Antibody Fv variants against the phosphocarrier protein HPr

The target is the bacterial phosphocarrier protein HPr: MIEREVEIINETGLHTRPGNQFVKLAKTFPCDIIVRRGETEFSAKSLLKLMKVGVSKGDHITIVCDGEKENEAIDALSNFLANLTE

The starting Fv, with VH and VL each numbered sequentially: VH: QVQLVESGGGVVRPGRSLRLSCAASGFTLGDEEMNWVRQAPGKGLEWVAYIFERNIFIYYRDSVKGRFTISRDDSKNTLYLQMNSLRTEDTAVYYCARLDYGVNMEPDEIIEPPVWGLGTTVTVSS VL: DIVMTQSPLSLSVTPGEPASISCRSSQSLHDDDDLDDLDWYLQKPGHSPQLLIYLASNRFSGVPDRFSGSGSGTEYTLKISRVEAEDVGVYYCMQDLNMPYTFGQGTKLEIK

Modelled complex:
């Protein structure tokens, strides 16, 4: 199990297209992946929960990866978030 | 109006290289996740390689890892598959494809449909 | 890797009769939204594959209503209520739950 905190820097956060892309990327990995914001936790592979939570610019989230390829998953997802432009 | 067109196929001997191209129109290829899928003569579909938007993540099927390289050139809106050390079992029609799609919140409607190219034929024989 | 197993591998069907194709996965295709990440494609002779059914049971736009998908978990079925000549080709199930994405072996449908 490995975790990393990331600040959301893009204007739209993970609401629409960036949120869909984040979930699609998370789904490519076999490990369990959880997003934590404050006391709220949800699967990074659940588009429905991501959209309902509403992750916005300036939010600090923690990505938690546990299982096969957990190191690759956390690097890919944190890099995705760090390079968002919309 | 969204279209994918592959090129660069041909007949080569084992051990040689080919570079496949896939020209995209109607969307910005660098903003999408893209795939190569192949189909050997008389056989089924076999996924080959994947590239996530902005090249953040690349994944290959085990049988091509180390021999094939997926890439893209955003200035030309073109996806590539560099195929080195070709083997007879690599003989196939190669498709480029955007396989992933989005759905609405009630998952009853596709927001962005999958797109397949027309295919380009690679034959590896002595 | 998730293994996708189709049966039968070949069908010969009289026009107007029903057809049924099964697809079995080596592990559950339920995702974290409780959706089945299973798609059905048709590859007509000489053409690239085209999407028929997504998320196990949803018809893609423009697909005739004689096509239907069902199933959950590890067992899925594509049904054609009345086969027409334009339905000939090879049908594939595909999972996109996990990399590598994998296809079934294909089911060739022919008109008798």
């Amino acid at each position: 199990m490995i975790e990393r905190e990331v600040e959301i820097i893009n204007e739209t956060g993970l609401h629409t297209r960036p949120g869909n892309q984040f979930v699609k990327l998370a789904k490519t990995f076999p490990c369990d992946i959880i997003v934590r914001r404050g006391e709220t936790e949800f699967s990074a592979k659940s588009l429905l929960k991501l959209m309902k939570v509403g992750v916005s610019k300036g939010d600090h989230i923690t990505i938690v990866c546990d299982g096969e390829k957990e190191n690759e998953a956390i690097d890919a997802l944190s890099n995705f978030l760090a390079n968002l432009t919309e | 109006q969204v279209q994918l067109v592959e090129s660069g196929g041909g007949v080569v001997r084992p051990g040689r290289s080919l570079r496949l191209s896939c020209a995209a129109s109607g969307f910005t290829l660098g903003d999408e996740e893209m795939n190569w899928v192949r189909q050997a003569p008389g056989k089924g579909l076999e996924w080959v390689a994947y590239i996530f938007e902005r090249n953040i993540f690349i994944y290959y099927r085990d049988s091509v890892k180390g021999r094939f390289t997926i890439s893209r050139d955003d200035s030309k809106n073109t996806l590539y598959l560099q195929m080195n050390s070709l083997r007879t079992e690599d003989t196939a029609v190669y498709y480029c494809a955007r396989l992933d799609y989005g759905v609405n919140m009630e998952p009853d409607e596709i927001i962005e449909p999958p797109v397949w190219g027309l295919g380009t034929t690679v034959t590896v024989s002595s | 890797d998730i293994v996708m197993t189709q049966s039968p591998l070949s069908l010969s069907v009289t026009p107007g009769e029903p057809a049924s194709i099964s697809c079995r996965s080596s592990q559950s295709l339920h995702d974290d939204d409780d959706l089945d990440d299973l798609d059905w494609y048709l590859q007509k002779p000489g053409h690239s594959p085209q999407l028929l059914i997504y998320l196990a049971s949803n018809r893609f736009s423009g697909v005739p209503d004689r096509f239907s998908g069902s199933g959950s978990g590890t067992e899925y079925t594509l049904k054609i209520s009345r086969v027409e000549a334009e339905d000939v080709g090879v049908y594939y199930c595909m999972q996109d739950l996990n990399m590598p994405y994998t296809f079934g072996q294909g089911t060739k449908l022919e008109i008798k």

All structures and effects on binding described here are computed predictions, not measurements.

The first candidate, VH G102I, ranks about level with the starting design. The start has no reliably placed complex, so the glycine in CDR-H3 has no contacts to compare. The isoleucine adds a branched hydrocarbon side chain but only grazes target R17 and N20. The start remains the running best.

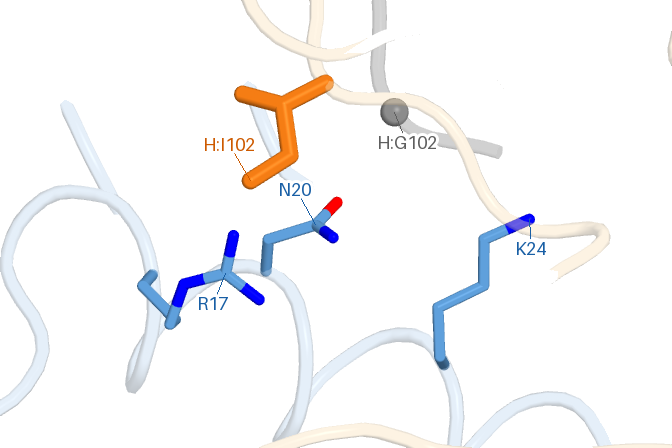
VH G102I, with the old residue in gray, the new side chain in orange and target R17, N20 and K24 in blue. Throughout, dashed lines are the polar contacts of just the one model drawn; the discussion ignores those that don't recur across predictions.

VL D33L is predicted to diminish binding. It exchanges a carboxylate in CDR-L1 for a nonpolar group of similar shape. Neither version docks convincingly, so the decline cannot be traced to a contact, and the aspartate stays.

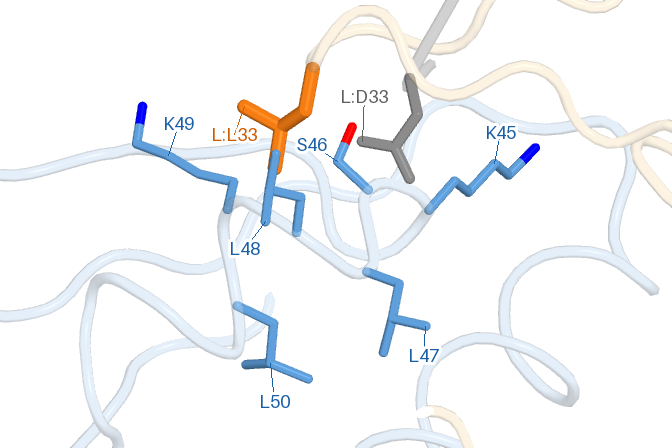
VL D33L beside the target stretch from K45 to L50.

With VH E53D, the modelled interaction gets weaker. This CDR-H2 replacement keeps the negative charge and shortens the side chain by one methylene. Reach may therefore matter, although there is no dependable geometry for either version to confirm it.

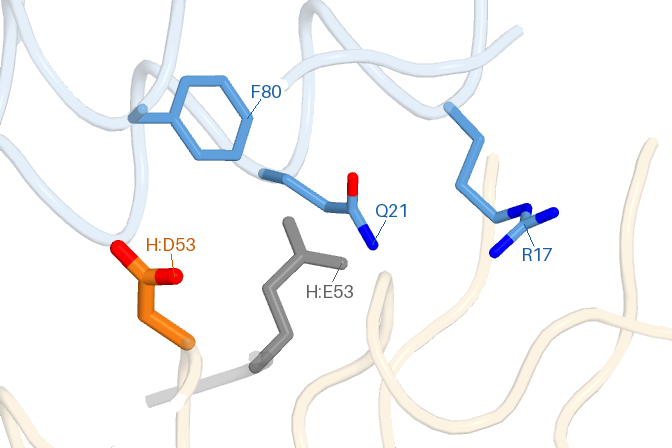
VH E53D with target R17, Q21 and F80.

Next door, VH F52V ranks lower than the running best. Valine is still hydrophobic, but it offers much less surface than the phenyl ring. Loss of that surface is a plausible cause, though the placement of the Fv is uncertain both before and after.

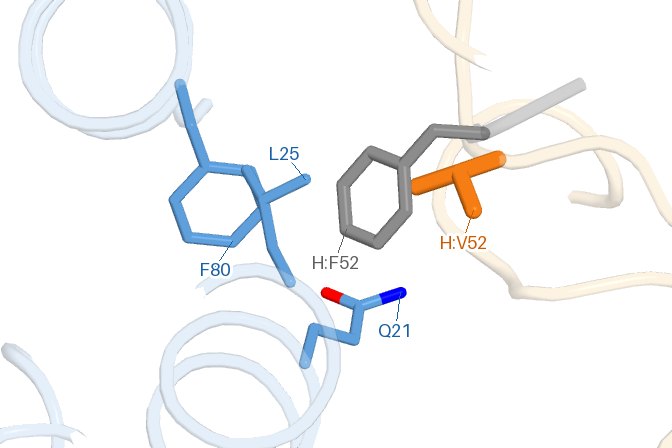
VH F52V with target Q21, L25 and F80.

VL D31E weakens the modelled interaction. Here a CDR-L1 acid grows by one methylene, so charge alone does not seem to define what the position needs. Neither complex is settled enough to say more.

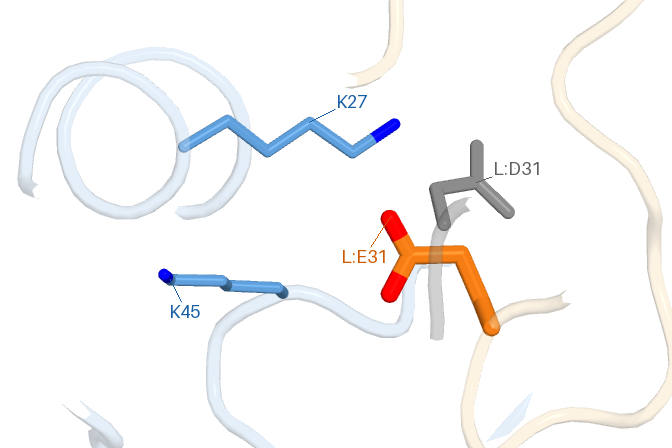
VL D31E with target K27 and K45.

At the same position, VL D31P also ranks lower. Proline removes the charge and the backbone amide hydrogen, and it restricts the shape of the loop. Any of these could matter, and without a trustworthy docking they cannot be told apart.

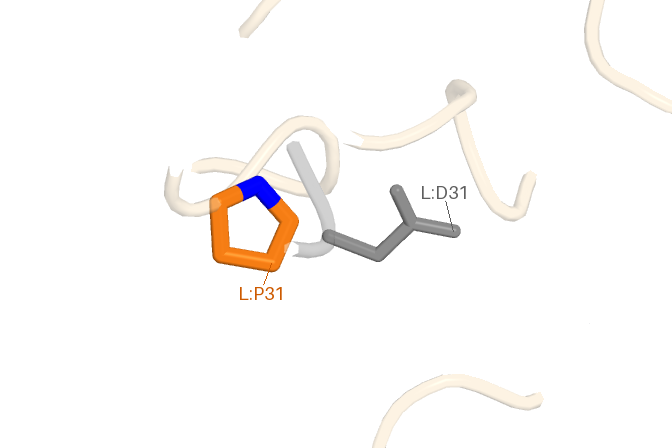
VL D31P, with the two versions of the binder superposed.

On the other chain, VH D31L is predicted to diminish binding. It puts a hydrophobic side chain in place of a CDR-H1 acid. The Fv still has no definite position on HPr, so contacts offer no explanation, and the starting sequence remains the running best.

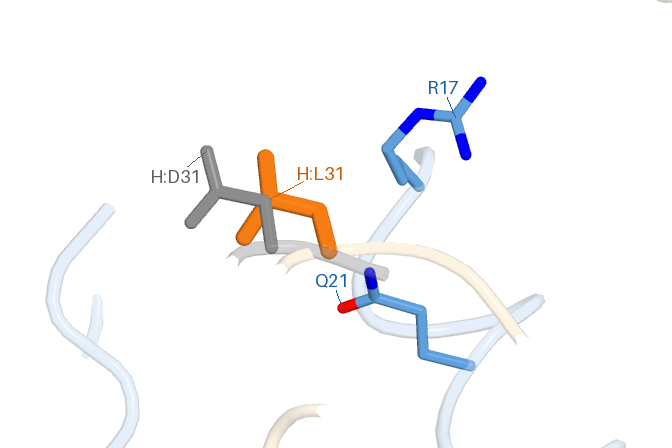
VH D31L with target R17 and Q21.

VH V103L ranks higher and becomes the running best. The Fv now takes up a defined position on HPr, yet the new CDR-H3 leucine makes no consistent contact with it. The benefit may be indirect: moving the side-chain branch one carbon away from the backbone could let the loop adopt a more suitable conformation. The leucine is carried forward.

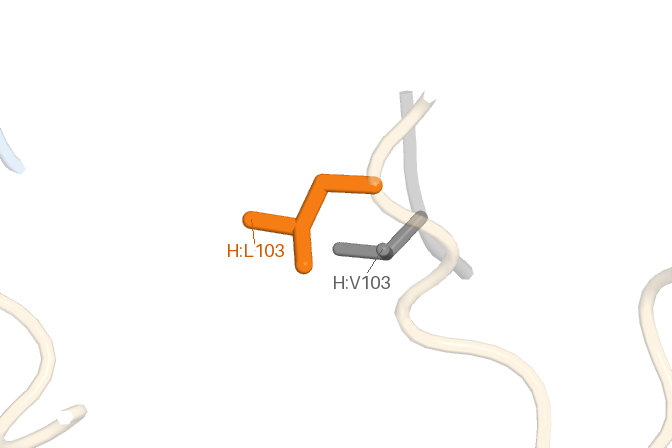
VH V103L in close-up, with no target residue near enough to be drawn.

The modelled interaction gets weaker with VH I56V. In the running best, this CDR-H2 isoleucine rests against A76 and F80 on a target helix. Valine is just one carbon smaller, but with it the complex is no longer reliably placed. The extra carbon probably helps fill this hydrophobic patch, and the isoleucine is kept.

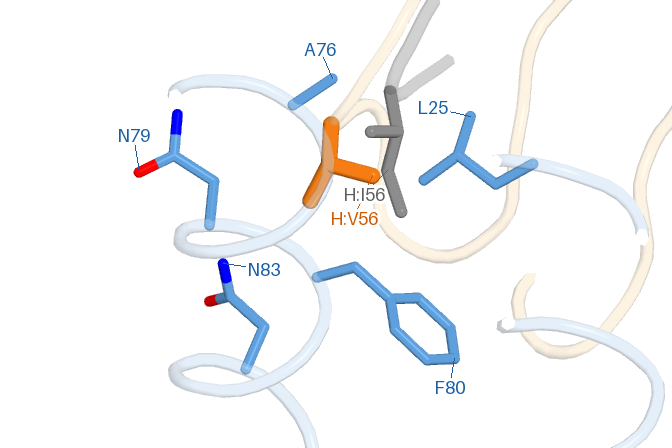
VH I56V with target L25, A76, N79, F80 and N83.

VL D31Y ranks far lower. The aspartate forms a salt bridge with target K27, which a neutral, bulky tyrosine cannot reproduce, and the candidate loses its defined docking. Taken with the glutamate and proline results in the starting design, this suggests that the position needs both a negative charge and the short reach of aspartate.

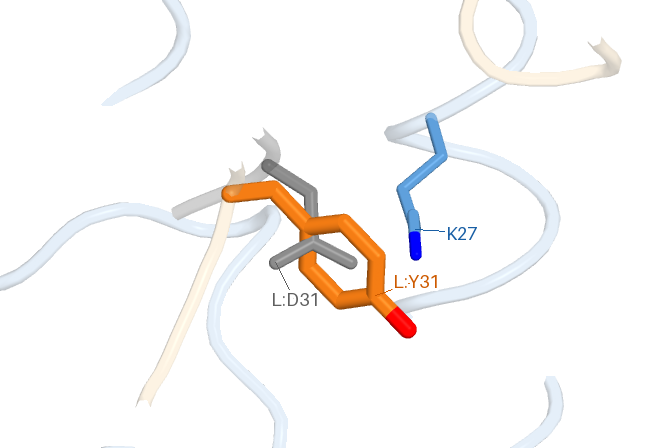
VL D31Y in a superposed view with target K27.

VL D33A is predicted to diminish binding sharply. The aspartate hydrogen bonds to target S46 and to the backbone of L47 and L48, while lying against S46 and L48. This is where a target loop runs into a helix, and exposed backbone amides at the start of a helix are natural partners for a carboxylate. An alanine side chain can accept none of these bonds, which probably explains why no convincing complex remains.

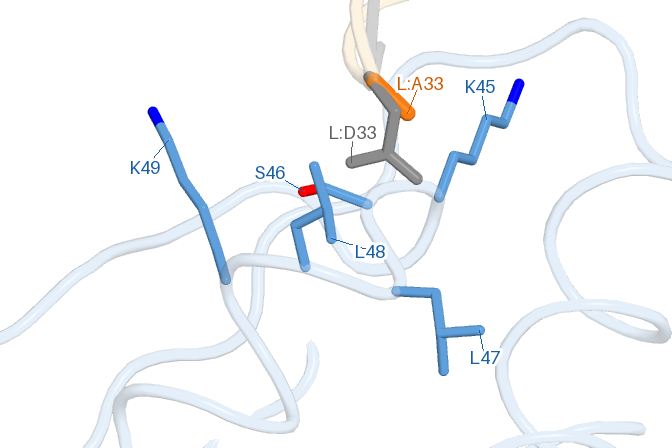
VL D33A in a superposed view with target K45 through K49.

VH G102I, now made alongside VH L103, ranks far higher and becomes the running best. The glycine has no persistent contact with HPr, whereas the isoleucine lies against target R17 and N20. Elsewhere, VH E32 gains a salt bridge with target R17, and the VH D31 backbone gains a hydrogen bond to target Q21. VH E53 shifts its packing from target Q21 to F80, and VH F57 loses its packing against target L25.

Isoleucine may both stiffen the loop and provide a surface for the aliphatic part of the target arginine. The same replacement makes no clear difference in the starting design, so its value appears to depend on the neighbouring leucine, perhaps because the loop must already be positioned for the added packing to count.

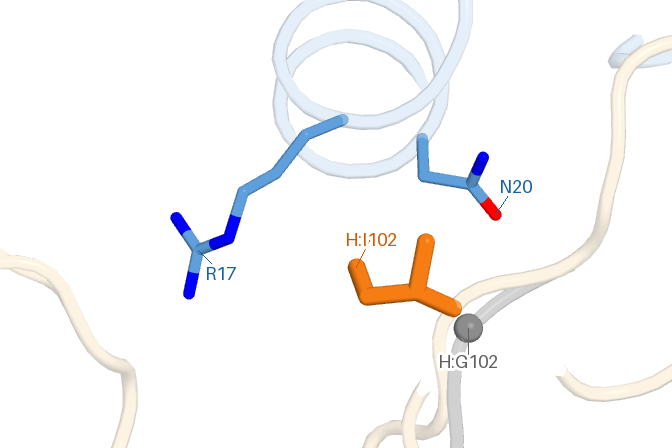
VH G102I in a superposed view with target R17 and N20.

With VL D33F, the modelled interaction gets much weaker. The aspartate's hydrogen bonds to target S46 and the backbone of L47 and L48 are beyond a phenyl ring, and the Fv again has no dependable placement. Small and large nonpolar side chains both fare badly here, which points to the missing polar bonds more than to size.

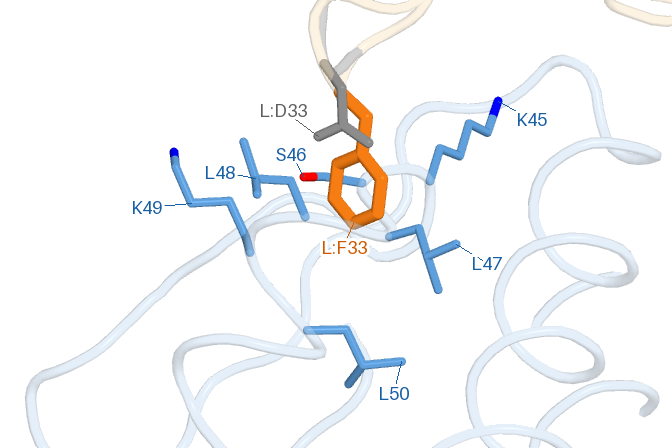
VL D33F in a superposed view with target K45 through L50.

VH F57A leaves predicted binding essentially unchanged. The CDR-H2 ring sits against target T28 and F29, while alanine only brushes these two and L25. VH Y59 now packs against target T28 and hydrogen bonds to it, including to its backbone. Against that, the VH D31 backbone bond to target Q21 goes, as does the packing of VH I56 on target N79 and of VH L103 on target L47. The tyrosine seems to compensate for the losses, and the running best keeps its phenylalanine.

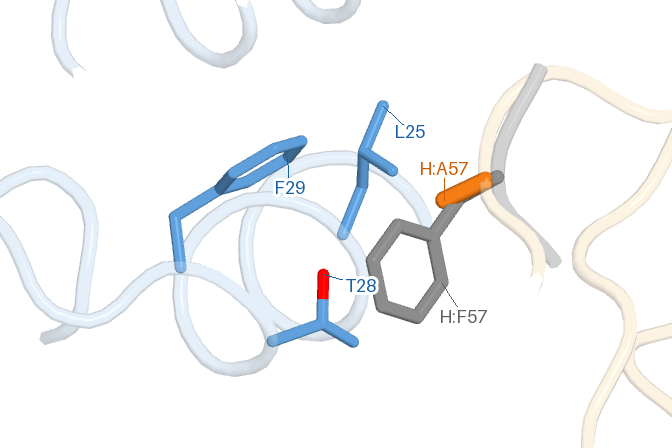
VH F57A with target L25, T28 and F29.

VH E33N is predicted to boost binding and is carried forward. The CDR-H1 glutamate has no lasting partner on HPr, but the shorter, neutral asparagine hydrogen bonds to target Q21. VH F52 also gains packing against target K24, and VH E53 forms a salt bridge with target R17. The VH D31 backbone bond to target Q21 and the contact of VH I56 with target N79 are lost. An amide can both donate and accept hydrogen bonds, which suits a glutamine partner, and removing an unpaired charge from this acidic part of the Fv may help as well.

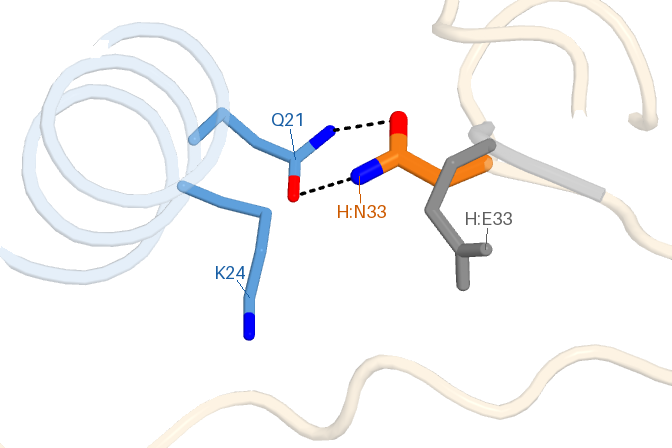
VH E33N with target Q21 and K24.

VH F52Y ranks lower than this new running best. The phenylalanine nestles among target Q21, K24, L25 and F80. Tyrosine keeps the contacts with target L25 and F80 and adds a hydrogen bond to the Q21 backbone, but it no longer packs against Q21 or K24, and the salt bridge from VH E53 to target R17 disappears. Accommodating the hydroxyl apparently costs more than its bond returns. Since valine also ranks lower in the starting design, the site seems to favor a full, unsubstituted ring.

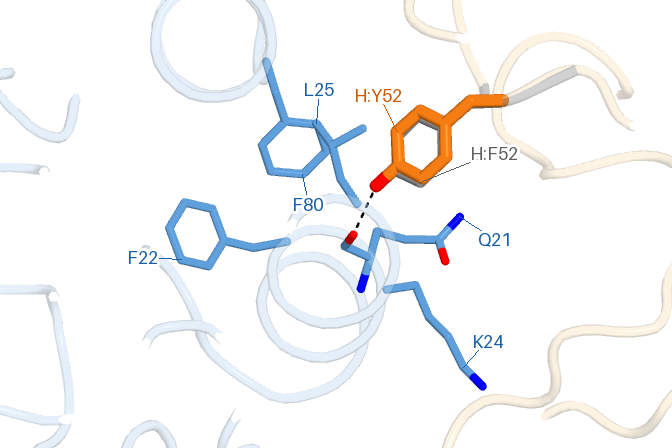
VH F52Y with target Q21, F22, K24, L25 and F80.

VL D33Y makes the modelled interaction weaker. The complex stays defined, with the tyrosine lying against target S43 and S46 and bonding to S46 through its own backbone. However, the aspartate's bonds to the backbone of target L47 and L48 are gone, and VL D32 loses its hydrogen bond to target S43 and its packing against S43 and K45. New contacts of VH I102 with target Q21 and VL L35 with target L48 evidently do not make up the difference. Tyrosine is tried in a different background from alanine and phenylalanine, so its milder penalty need not mean a better fit.

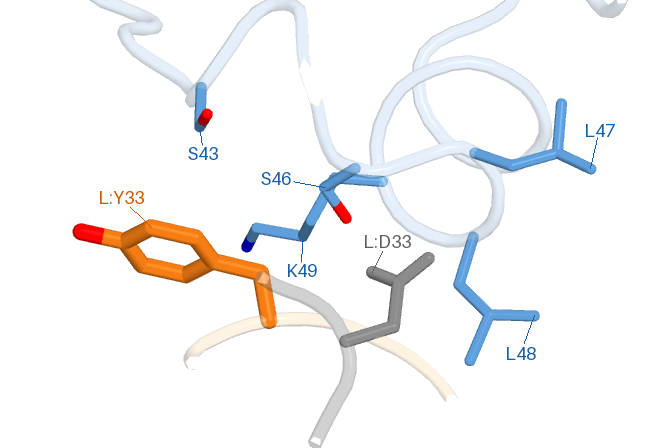
VL D33Y with target S43 and S46 through K49.

VH L103Q ranks about the same as the running best, which keeps its leucine. Both residues hydrogen bond to target N20 through the backbone and lean against target L47. VH I102 picks up a contact with target Q21, while VH M105 loses one with target M51. In this background the position does not appear to need a strictly hydrophobic side chain. Leucine and glutamine are both longer than the original valine and lack its branch next to the backbone, which may be what matters.

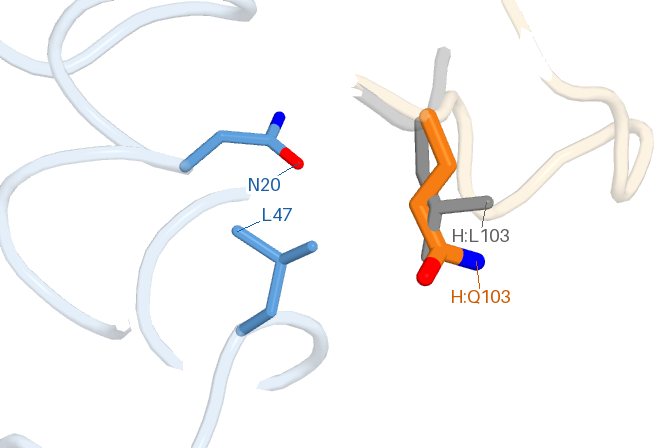
VH L103Q with target N20 and L47.

The best design overall is VH E33N+G102I+V103L with VL unchanged, and it ranks far higher than the start, with a confidently predicted interface: VH: QVQLVESGGGVVRPGRSLRLSCAASGFTLGDENMNWVRQAPGKGLEWVAYIFERNIFIYYRDSVKGRFTISRDDSKNTLYLQMNSLRTEDTAVYYCARLDYILNMEPDEIIEPPVWGLGTTVTVSS VL: DIVMTQSPLSLSVTPGEPASISCRSSQSLHDDDDLDDLDWYLQKPGHSPQLLIYLASNRFSGVPDRFSGSGSGTEYTLKISRVEAEDVGVYYCMQDLNMPYTFGQGTKLEIK

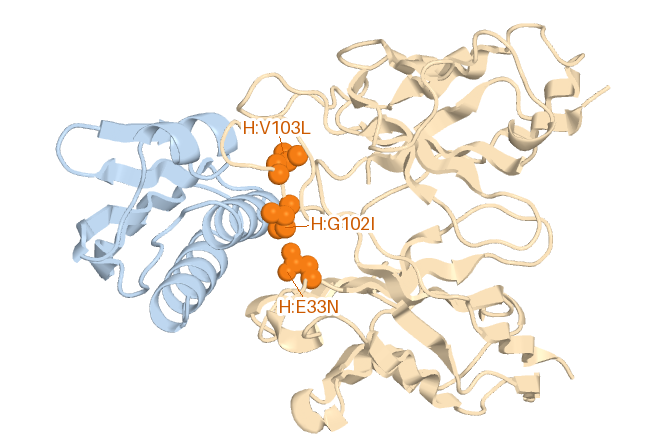
The whole final complex, with HPr in pale blue, the Fv in pale orange and the side chains that differ from the start as orange spheres.

The predictions favor a binder that meets the basic helical face of HPr with well-placed acids. Target R17 pairs with VH E32, E53 and E112, target K24 with VH D100 and VL D96, and target K27 with VL D31 and D37. Length seems to matter along with charge, since exchanging one acid for the other at VH 53 or VL 31 lowers the starting design's rank. An acid is not favored everywhere: at VH 33, facing target Q21, neutral asparagine does better. At the helix start formed by target S46, L47 and L48, the preference is for aspartate at VL 33, which outranks every replacement tried there.

Alongside these polar contacts, the predictions favor closely fitted hydrophobic side chains: phenylalanine at VH 52 and isoleucine at VH 56 on the patch around target L25 and F80, and isoleucine at VH 102 against target R17 and N20, supported by leucine or glutamine at VH 103. VH M105 and P107 extend the packing to target M51, L47 and L48, although no candidate tests them, while the ring at VH 57 appears dispensable. The changes to avoid are trimming VH 52 or 56, adding a hydroxyl to VH F52, putting leucine at VH 31, and giving up either aspartate at VL 31 or VL 33.